The target is a bacterial addiction module toxin, or possibly one domain of it, and the binder is a nanobody.

Target sequence: MYQVKFTSAFKKSYKRIKKRGLEMALLDEVIEKLRLGQTLEEKYRDHELKGNFVGFRECHIKPDWLLIYLIEDDILTLTLADTGSHADLFKM

Starting nanobody: QVKLEESGGGLVQAGRSLRLSCAASEHTLSKYHLGWFRQAPGKERESVAVILAASGSTSYADSVKGRFTISRDNAKKTLYLQMNSLKPEDTAVYYCAAYSVLQEGGASWGQGTQVTVSS

The predicted pose of the binder on its target:
């Protein structure tokens, strides 16, 4: 459904979480659901971000494993902006 | 490398059924999203049905919902597409694929099998 784009930040963070041994299949499945235009189930706690990330959305692959993304319906594009723990993404 | 081979295509009258099979060469089909895609003459390849790797959840194109069923048998390394109530607009080359969104190298595709539905 959507064309997927990867930011440089996402690519860097992806490599980091892969080295941690996290199950990349879980991330891949959520991305495919988004690419297909599916509404994410409640357990993913999908919501809009505020502040510096206005326009972007966040969902939880796991409680402390986040995916930051942007959907642009007018150009049918899903941009994967970043991923990682709350600490990775928000310096907490 | 996953090698995929489709079978079960053919010429069929509208309203009838076909079952497509896709044999895989790998032991680990559960590591990939699996799907059936189709391409009609002069059109882009489109997703028909998918099974997601981790959950096994299925998704269908609106044009086939209620008529087509995707399934897999991991022991037999085979993906299936049951196509009921076929219509002339289902005429296409059908491809099976094993893929992930994040993995470099893209999808593994079969050679395709022709399905032709006559009115």
């Amino acid at each position: 459904m959507y064309q997927v784009k990867f930011t440089s930040a996402f690519k860097k963070s992806y490599k980091r979480i892969k080295k941690r041994g996290l199950e990349m299949a879980l991330l891949d499945e959520v991305i495919e659901k988004l690419r297909l235009g599916q509404t994410l189930e409640e357990k993913y706690r999908d919501h809009e971000l505020k502040g510096n990330f206005v326009g972007f959305r966040e969902c939880h692959i796991k409680p402390d494993w986040l995916l930051i993304y942007l959907i642009e319906d007018d150009i049918l594009t899903l941009t994967l902006a970043d991923t990682g723990s709350h600490a990775d993404l928000f310096k907490m | 490398q996953v090698k995929l081979e489709e079978s079960g295509g053919g010429l069929v009258q509208a309203g009838r059924s076909l079952r497509l099979s896709c044999a895989a060469s790998e032991h680990t089909l559960s590591k990939y999203h699996l799907g059936w895609f189709r391409q009609a003459p002069g059109k882009e390849r489109e997703s028909v049905a998918v099974i997601l790797a981790a959950s096994g959840s299925t998704s269908y194109a609106d044009s086939v919902k209620g008529r087509f069923t995707i399934s897999r048998d991991n022991a037999k390394k085979t993906l299936y597409l049951q196509m009921n109530s076929l219509k002339p607009e289902d005429t296409a080359v059908y491809y099976c694929a094993a893929y992930s969104v994040l993995q470099e190298g893209g999808a593994s595709w079969g050679q395709g099998t022709q399905v032709t539905v006559s009115s």

The site centres on the toxin's helix that carries Asp28, Glu29, Ile31 and Glu32, beside a hydrophobic patch that includes Val4, Phe6, Phe10 and Tyr14. Numbering is sequential along each chain, without an antibody scheme. Every structure and binding verdict here comes from computation, not experiment. Each mutant is made from, and compared with, the best design so far, called the reference.

## Mutant 1: L102F

L102F is predicted to diminish binding. In CDR3, Leu102 rests against the target's Phe6, Phe10, Tyr14, Leu27, Asp28 and Ile31. Phenylalanine reaches the same residues but loses the backbone hydrogen bond to target Asp28, although the binder's Val101 now leans on that residue. The larger ring may shift the loop in this setting. Leucine stays.

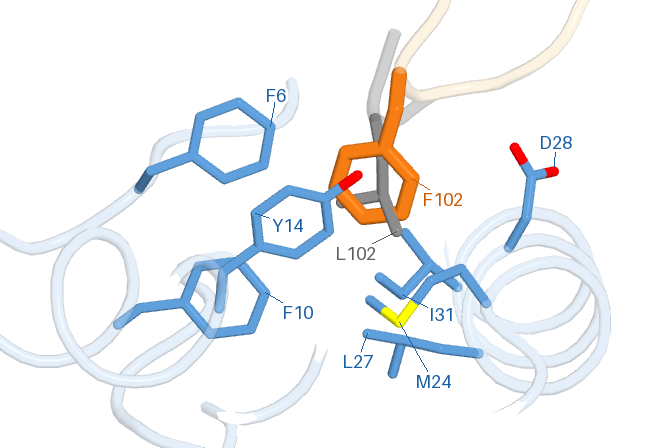
L102F, with the old side chain gray, the new one orange and target residues, including Phe6, Phe10, Tyr14 and Asp28, blue. In every panel, a dashed line is a polar contact in that particular model; the description keeps to bonds found in a majority of the models.

## Mutant 2: Y99V

The Y99V mutant is predicted to bind far more weakly and is dropped. Tyr99, in CDR3, both lies against and hydrogen-bonds to target Glu32. No reliable complex emerges with valine, which plausibly lacks the reach and polar group for that job.

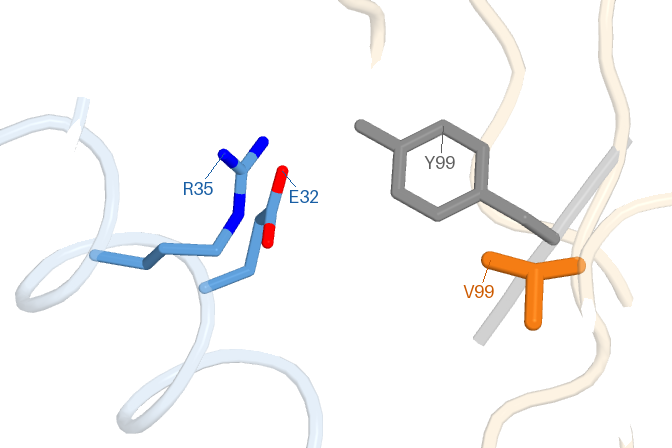
Y99V laid onto the reference pose, with target Glu32 and Arg35.

## Mutant 3: Y99R

Y99R is predicted to diminish binding sharply, so tyrosine remains. Arginine might seem a natural partner for target Glu32, yet the mutant has no dependable pose. Opposite charge apparently cannot stand in for tyrosine's shape and hydrogen bonding.

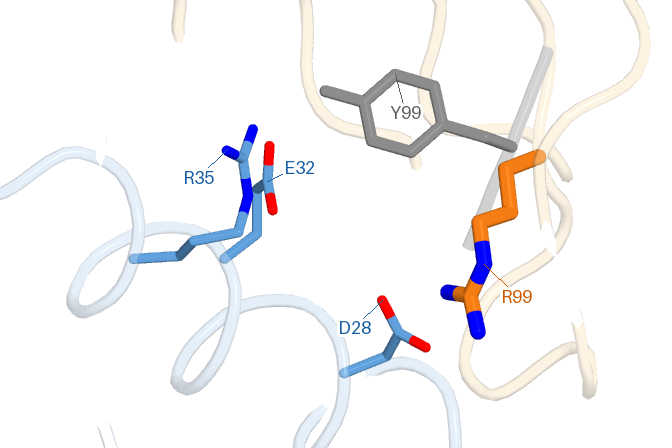
Y99R superimposed on the reference pose, near target Asp28, Glu32 and Arg35.

## Mutant 4: L52I/T58I/S100R

L52I/T58I/S100R is predicted to boost binding and becomes the reference. In CDR2, Ile52 keeps leucine's contacts with target Glu29, Glu32 and Lys33 and adds Leu36, while Ile58 merely grazes target Gln38. In CDR3, Ser100 only brushed target Asp28, whereas Arg100 lies against it and Ala25.

The binder's Tyr99 gains a hydrogen bond to target Arg35, while its His33 and Ala54 lose interactions with target Glu29. Fuller packing along the helix may explain the gain, but no single change can be credited.

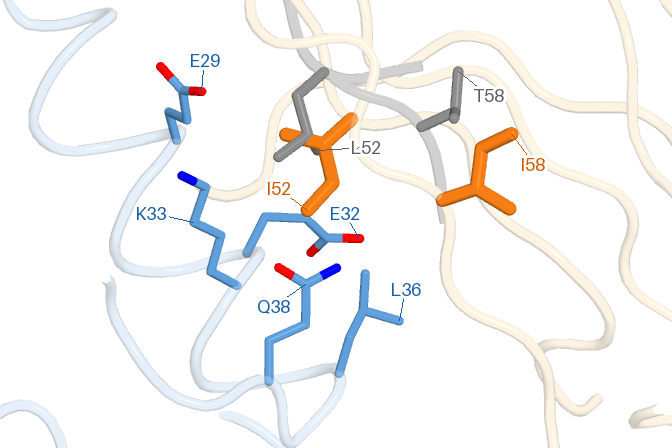
L52I and T58I, with target Glu29, Glu32, Lys33, Leu36 and Gln38.

## Mutant 5: I52H/L102F

I52H/L102F leaves predicted binding about the same, and the reference stands. His52 gives up target Leu36. Phe102 trades target Leu27 for Leu80 and, this time, keeps the backbone bond to Asp28. The binder's His33, Phe37 and Ala54 pick up target Glu29, Met1 and Leu26, respectively, while Tyr99 loses its bond to target Arg35. Gains and losses may cancel, and phenylalanine's effect seems to depend on its surroundings.

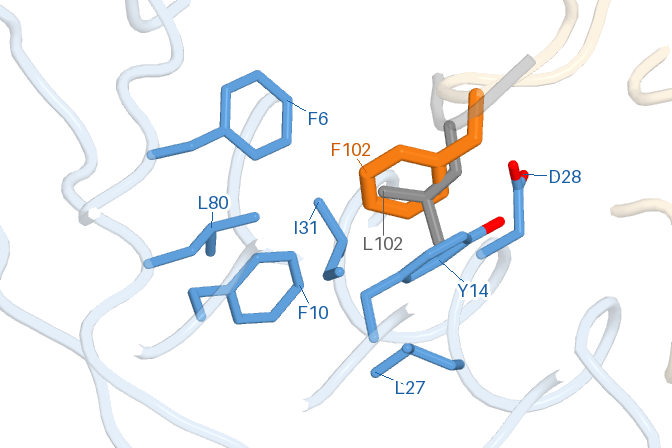
L102F among target Phe6, Phe10, Tyr14, Leu27, Asp28, Ile31 and Leu80.

## Mutant 6: I52K/Q103R

With I52K/Q103R, the nanobody is predicted to bind much more weakly, and both changes are discarded. No trustworthy pose is found. Lysine puts a positive charge where Ile52 met the target's Lys33 and Leu36, a plausible mismatch. Gln103, in CDR3, had no stable contact, and arginine's share of the loss is unknown.

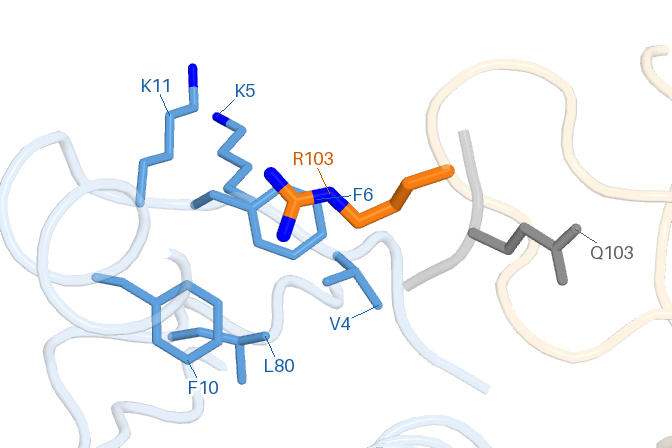
Q103R laid onto the reference pose, near target Val4, Lys5, Phe6, Phe10 and Lys11.

## Mutant 7: I52E/L102S

I52E/L102S is predicted to diminish binding greatly and is set aside. The modelled nanobody docks differently: Glu52 meets target His60 and His86, close to the like-charged Glu58, and Ser102 scarcely reaches target Phe53. Replacing both hydrophobic side chains with polar ones probably removes much of what held the original pose.

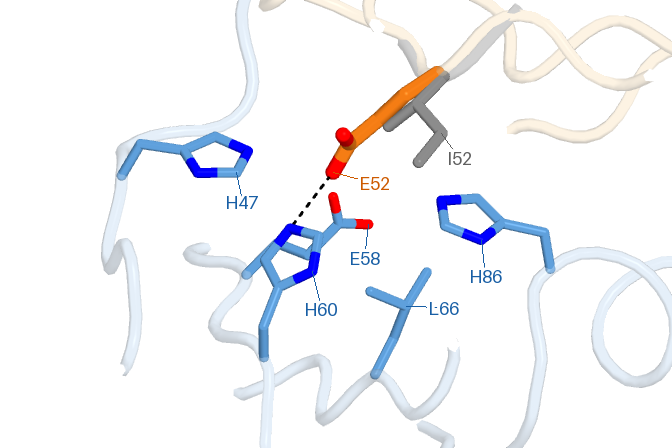
I52E with the old binder laid onto the new pose, near target Glu58, His60 and His86.

## Mutant 8: I58V/Y99R

The I58V/Y99R mutant is predicted to bind far more weakly, leaving the reference unchanged. It has no convincing pose. Ile58 only skimmed target Gln38, whereas Tyr99 bonded to target Glu32 and Arg35. Since Y99R alone had the same effect earlier, it is the likelier cause.

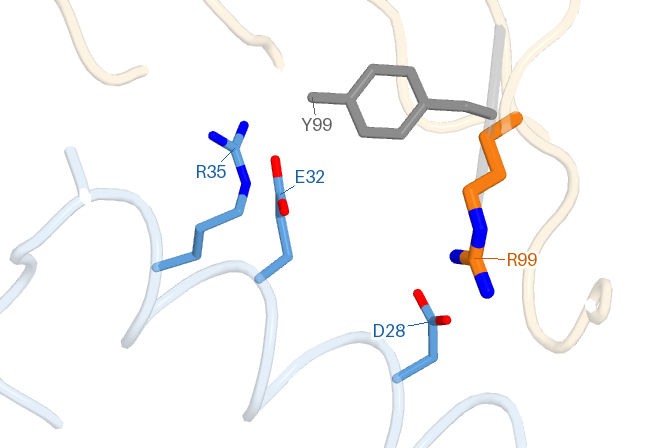
Y99R overlaid on the reference pose, with target Asp28, Glu32 and Arg35.

## Mutant 9: A54L

A54L is predicted to boost binding and is carried forward. Ala54, in CDR2, hardly reached target Glu29, while leucine settles against Ala25, Leu26 and Glu29. Covering this partly nonpolar stretch of helix apparently outweighs the loss of the bond between binder Tyr99 and target Arg35.

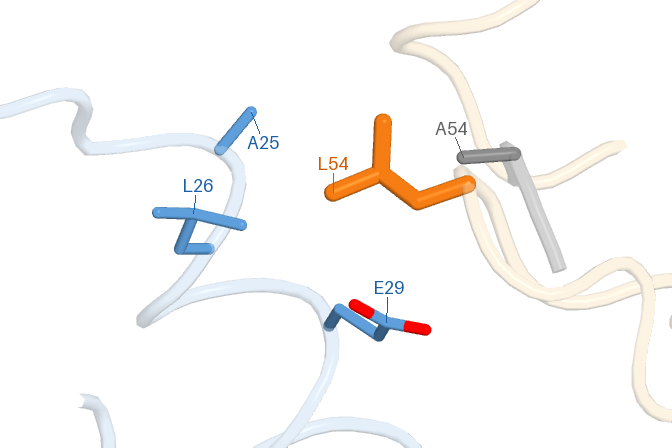
A54L beside target Ala25, Leu26 and Glu29.

## Mutant 10: I58V/Y99D

I58V/Y99D is predicted to diminish binding severely, and neither change is kept. The complex cannot be placed reliably. Aspartate removes tyrosine's ring and brings negative charge toward target Glu32, which seems more damaging than trimming the peripheral Ile58.

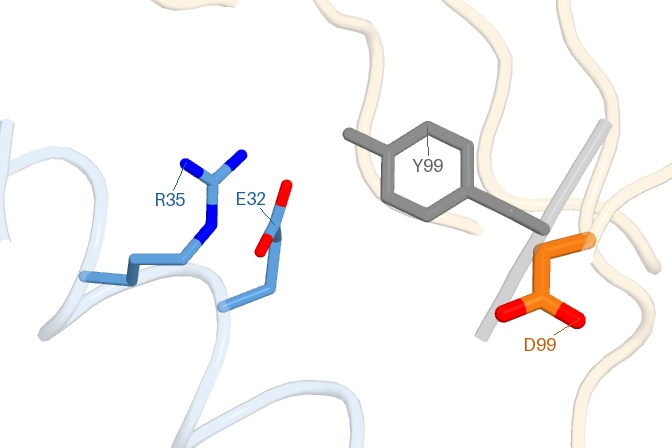
Y99D laid onto the reference pose, with target Glu32 and Arg35.

## Mutant 11: H33R

H33R is predicted to make the nanobody bind much more weakly, so histidine stays. His33, in CDR1, hydrogen-bonds to target Asp28 and rests on Glu32. Arginine gives no credible pose despite these acidic neighbours, perhaps because it is too long for the space.

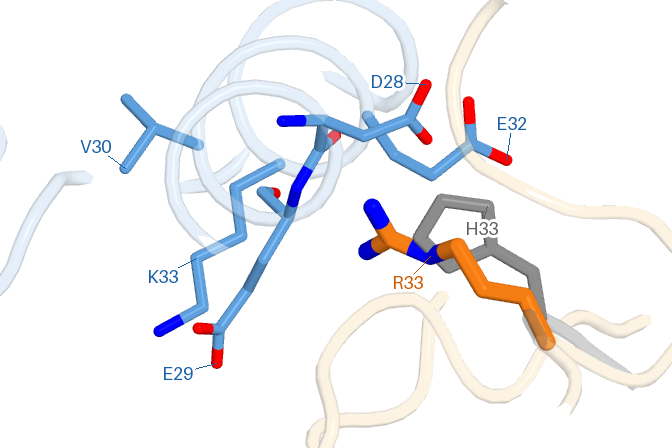
H33R superimposed on the reference pose, near target Asp28, Glu29 and Glu32.

## Mutant 12: K31R

K31R makes little difference to predicted binding and is not adopted. This CDR1 position forms a salt bridge with target Glu23 as either lysine or arginine, though arginine loses the contact with Ala25. Either positive side chain appears to serve.

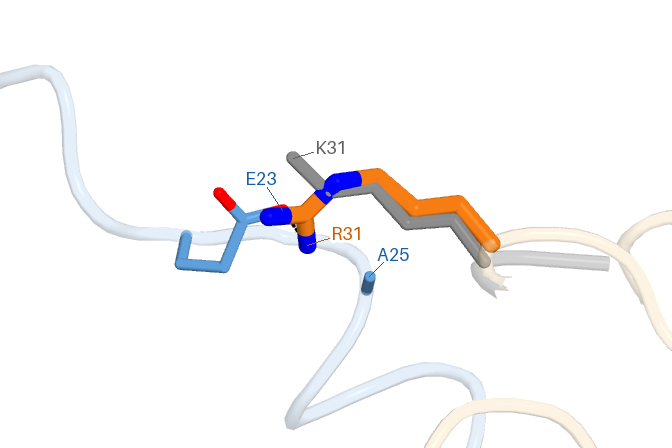
K31R with target Glu23 and Ala25.

## Mutant 13: S55F/S57A/L102G

S55F/S57A/L102G is predicted to diminish binding steeply and is dropped. No reliable pose remains. In CDR2, the changes remove the hydroxyls of Ser55 and Ser57, residues that bonded to target Glu29 and Gln38, respectively. Glycine also withdraws the Leu102 side chain from the hydrophobic patch. Any of these could contribute.

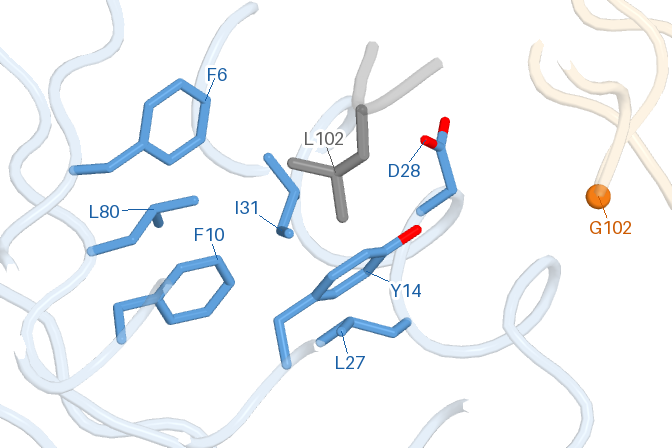
L102G laid onto the reference pose, with target Phe6, Phe10, Tyr14, Leu27 and Ile31.

## Mutant 14: S55H/E104P

The S55H/E104P mutant is predicted to bind more tightly and becomes the reference. His55 loses serine's backbone bond to target Glu29, but still hydrogen-bonds to that residue and now packs against it. Binder Tyr99 regains its bond to target Arg35. Position 104, in CDR3, has no lasting target contact before or after. Proline may stiffen the loop, but the two contributions cannot be separated.

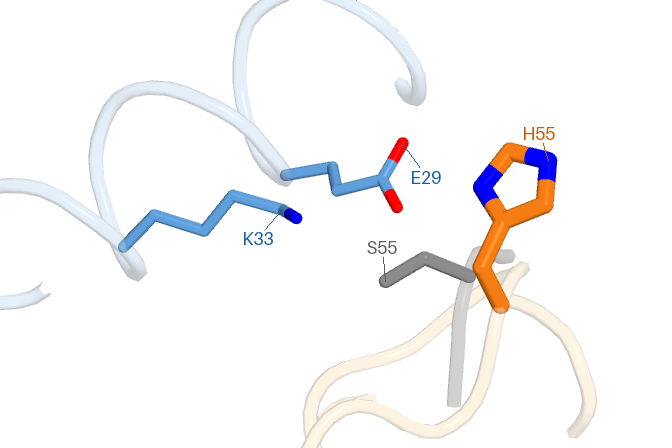
S55H beside target Glu29 and Lys33.

## Mutant 15: A53R/S57D

A53R/S57D is predicted to boost binding, and both CDR2 changes are kept. Where Ala53 just brushed target Glu29, Arg53 lies along Ala25, Asp28 and Glu29 and forms a salt bridge with Asp28. Asp57 exchanges serine's bond to target Gln38 for a salt bridge with Lys33, although it sits near the like-charged Glu29 and Glu41.

Binder His33 gains packing on target Asp28 as Arg100 loses it, and Leu102 slips off target Phe6. The new charge pairs plausibly outweigh these costs.

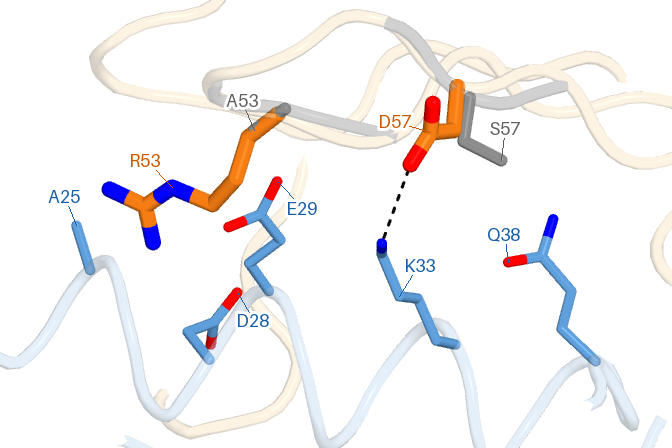
A53R and S57D, with target Ala25, Asp28, Glu29, Lys33 and Gln38.

## Mutant 16: I52L/P104E

I52L/P104E is predicted to diminish binding substantially, so Ile52 and Pro104 remain. Leu52 loses target Leu36, and Glu104, like proline, makes no steady contact. The binder's His33 stops packing on target Asp28. At target Glu29, Arg53 loses its packing and His55 its hydrogen bond, though Leu54 gains a backbone bond.

Both restored residues were in the starting design, so the contacts only partly explain so large a drop. The remodelled CDR2 may now depend on isoleucine, proline or both.

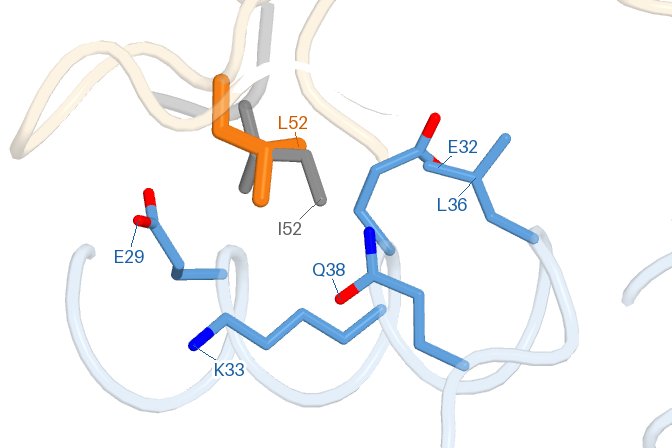
I52L with target Glu29, Glu32, Lys33, Leu36 and Gln38.

## Mutant 17: Y99Q/L102F

Y99Q/L102F is predicted to bind far more weakly and is discarded. It yields no dependable complex. Glutamine can form hydrogen bonds, but lacks the ring that Tyr99 lays against target Glu32. Phe102 preserved a pose in earlier mutants, which points suspicion toward Y99Q.

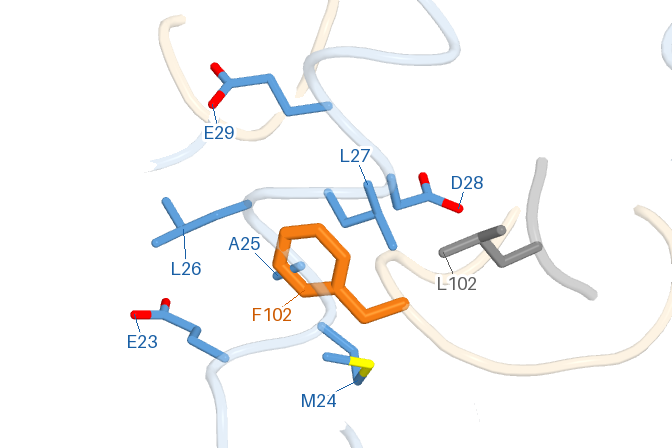
L102F laid onto the reference pose, with target residues Glu23 through Glu29.

## Mutant 18: R53S/Y99W/V101F

R53S/Y99W/V101F is predicted to diminish binding greatly, and the reference holds. Ser53 forfeits the salt bridge with target Asp28 and the packing around it. Trp99 keeps tyrosine's interactions with target Glu32 but not Arg35. In CDR3, Phe101 adds target Phe6, Asp28 and Arg35 to valine's Val4, Ile31 and Glu32.

Binder Leu102 regains target Phe6 but loses Leu27 and its hold on Asp28, whose backbone now bonds to binder His33. Crowding in CDR3 and the missing salt bridge are both possible causes.

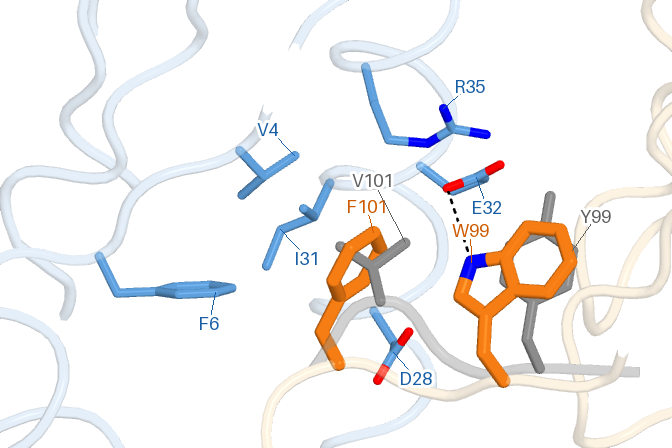
V101F and Y99W, with target Val4, Phe6, Asp28, Ile31, Glu32 and Arg35.

## What the predictions favor

The best design is mutant 15, carrying L52I/A53R/A54L/S55H/S57D/T58I/S100R/E104P. It has a confidently modelled interface and is predicted to bind far more tightly than the starting nanobody.

Final sequence: QVKLEESGGGLVQAGRSLRLSCAASEHTLSKYHLGWFRQAPGKERESVAVIIRLHGDISYADSVKGRFTISRDNAKKTLYLQMNSLKPEDTAVYYCAAYRVLQPGGASWGQGTQVTVSS

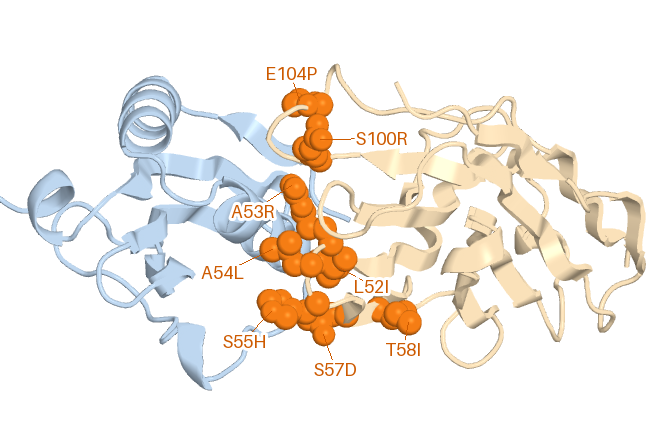
The final complex, with the target pale blue, the binder pale orange and side chains that differ from the start as orange spheres.

The predictions favor retaining the binder's core. His33 bonds to target Asp28, and Tyr99 brings an aromatic ring and hydrogen bonding to target Glu32. Val101 and Leu102 cover the hydrophobic patch with aliphatic side chains while their backbones bond to target Asp28.

In CDR2, they favor close packing along the helix: Ile52 reaching target Leu36, Leu54 over target Ala25 and Leu26, and His55 against target Glu29. Positive Arg53 pairs with target Asp28, and negative Asp57 with target Lys33. Of these, only Leu54 was tested alone. Pro104 belongs to the favored combination without a steady target contact.

They disfavor arginine at binder position 33 and every tested replacement of Tyr99, along with combinations that put a charge at 52 or shrink 102 to serine or glycine. Although the site is acidic, positive charge appears to help only where the side chain also fits.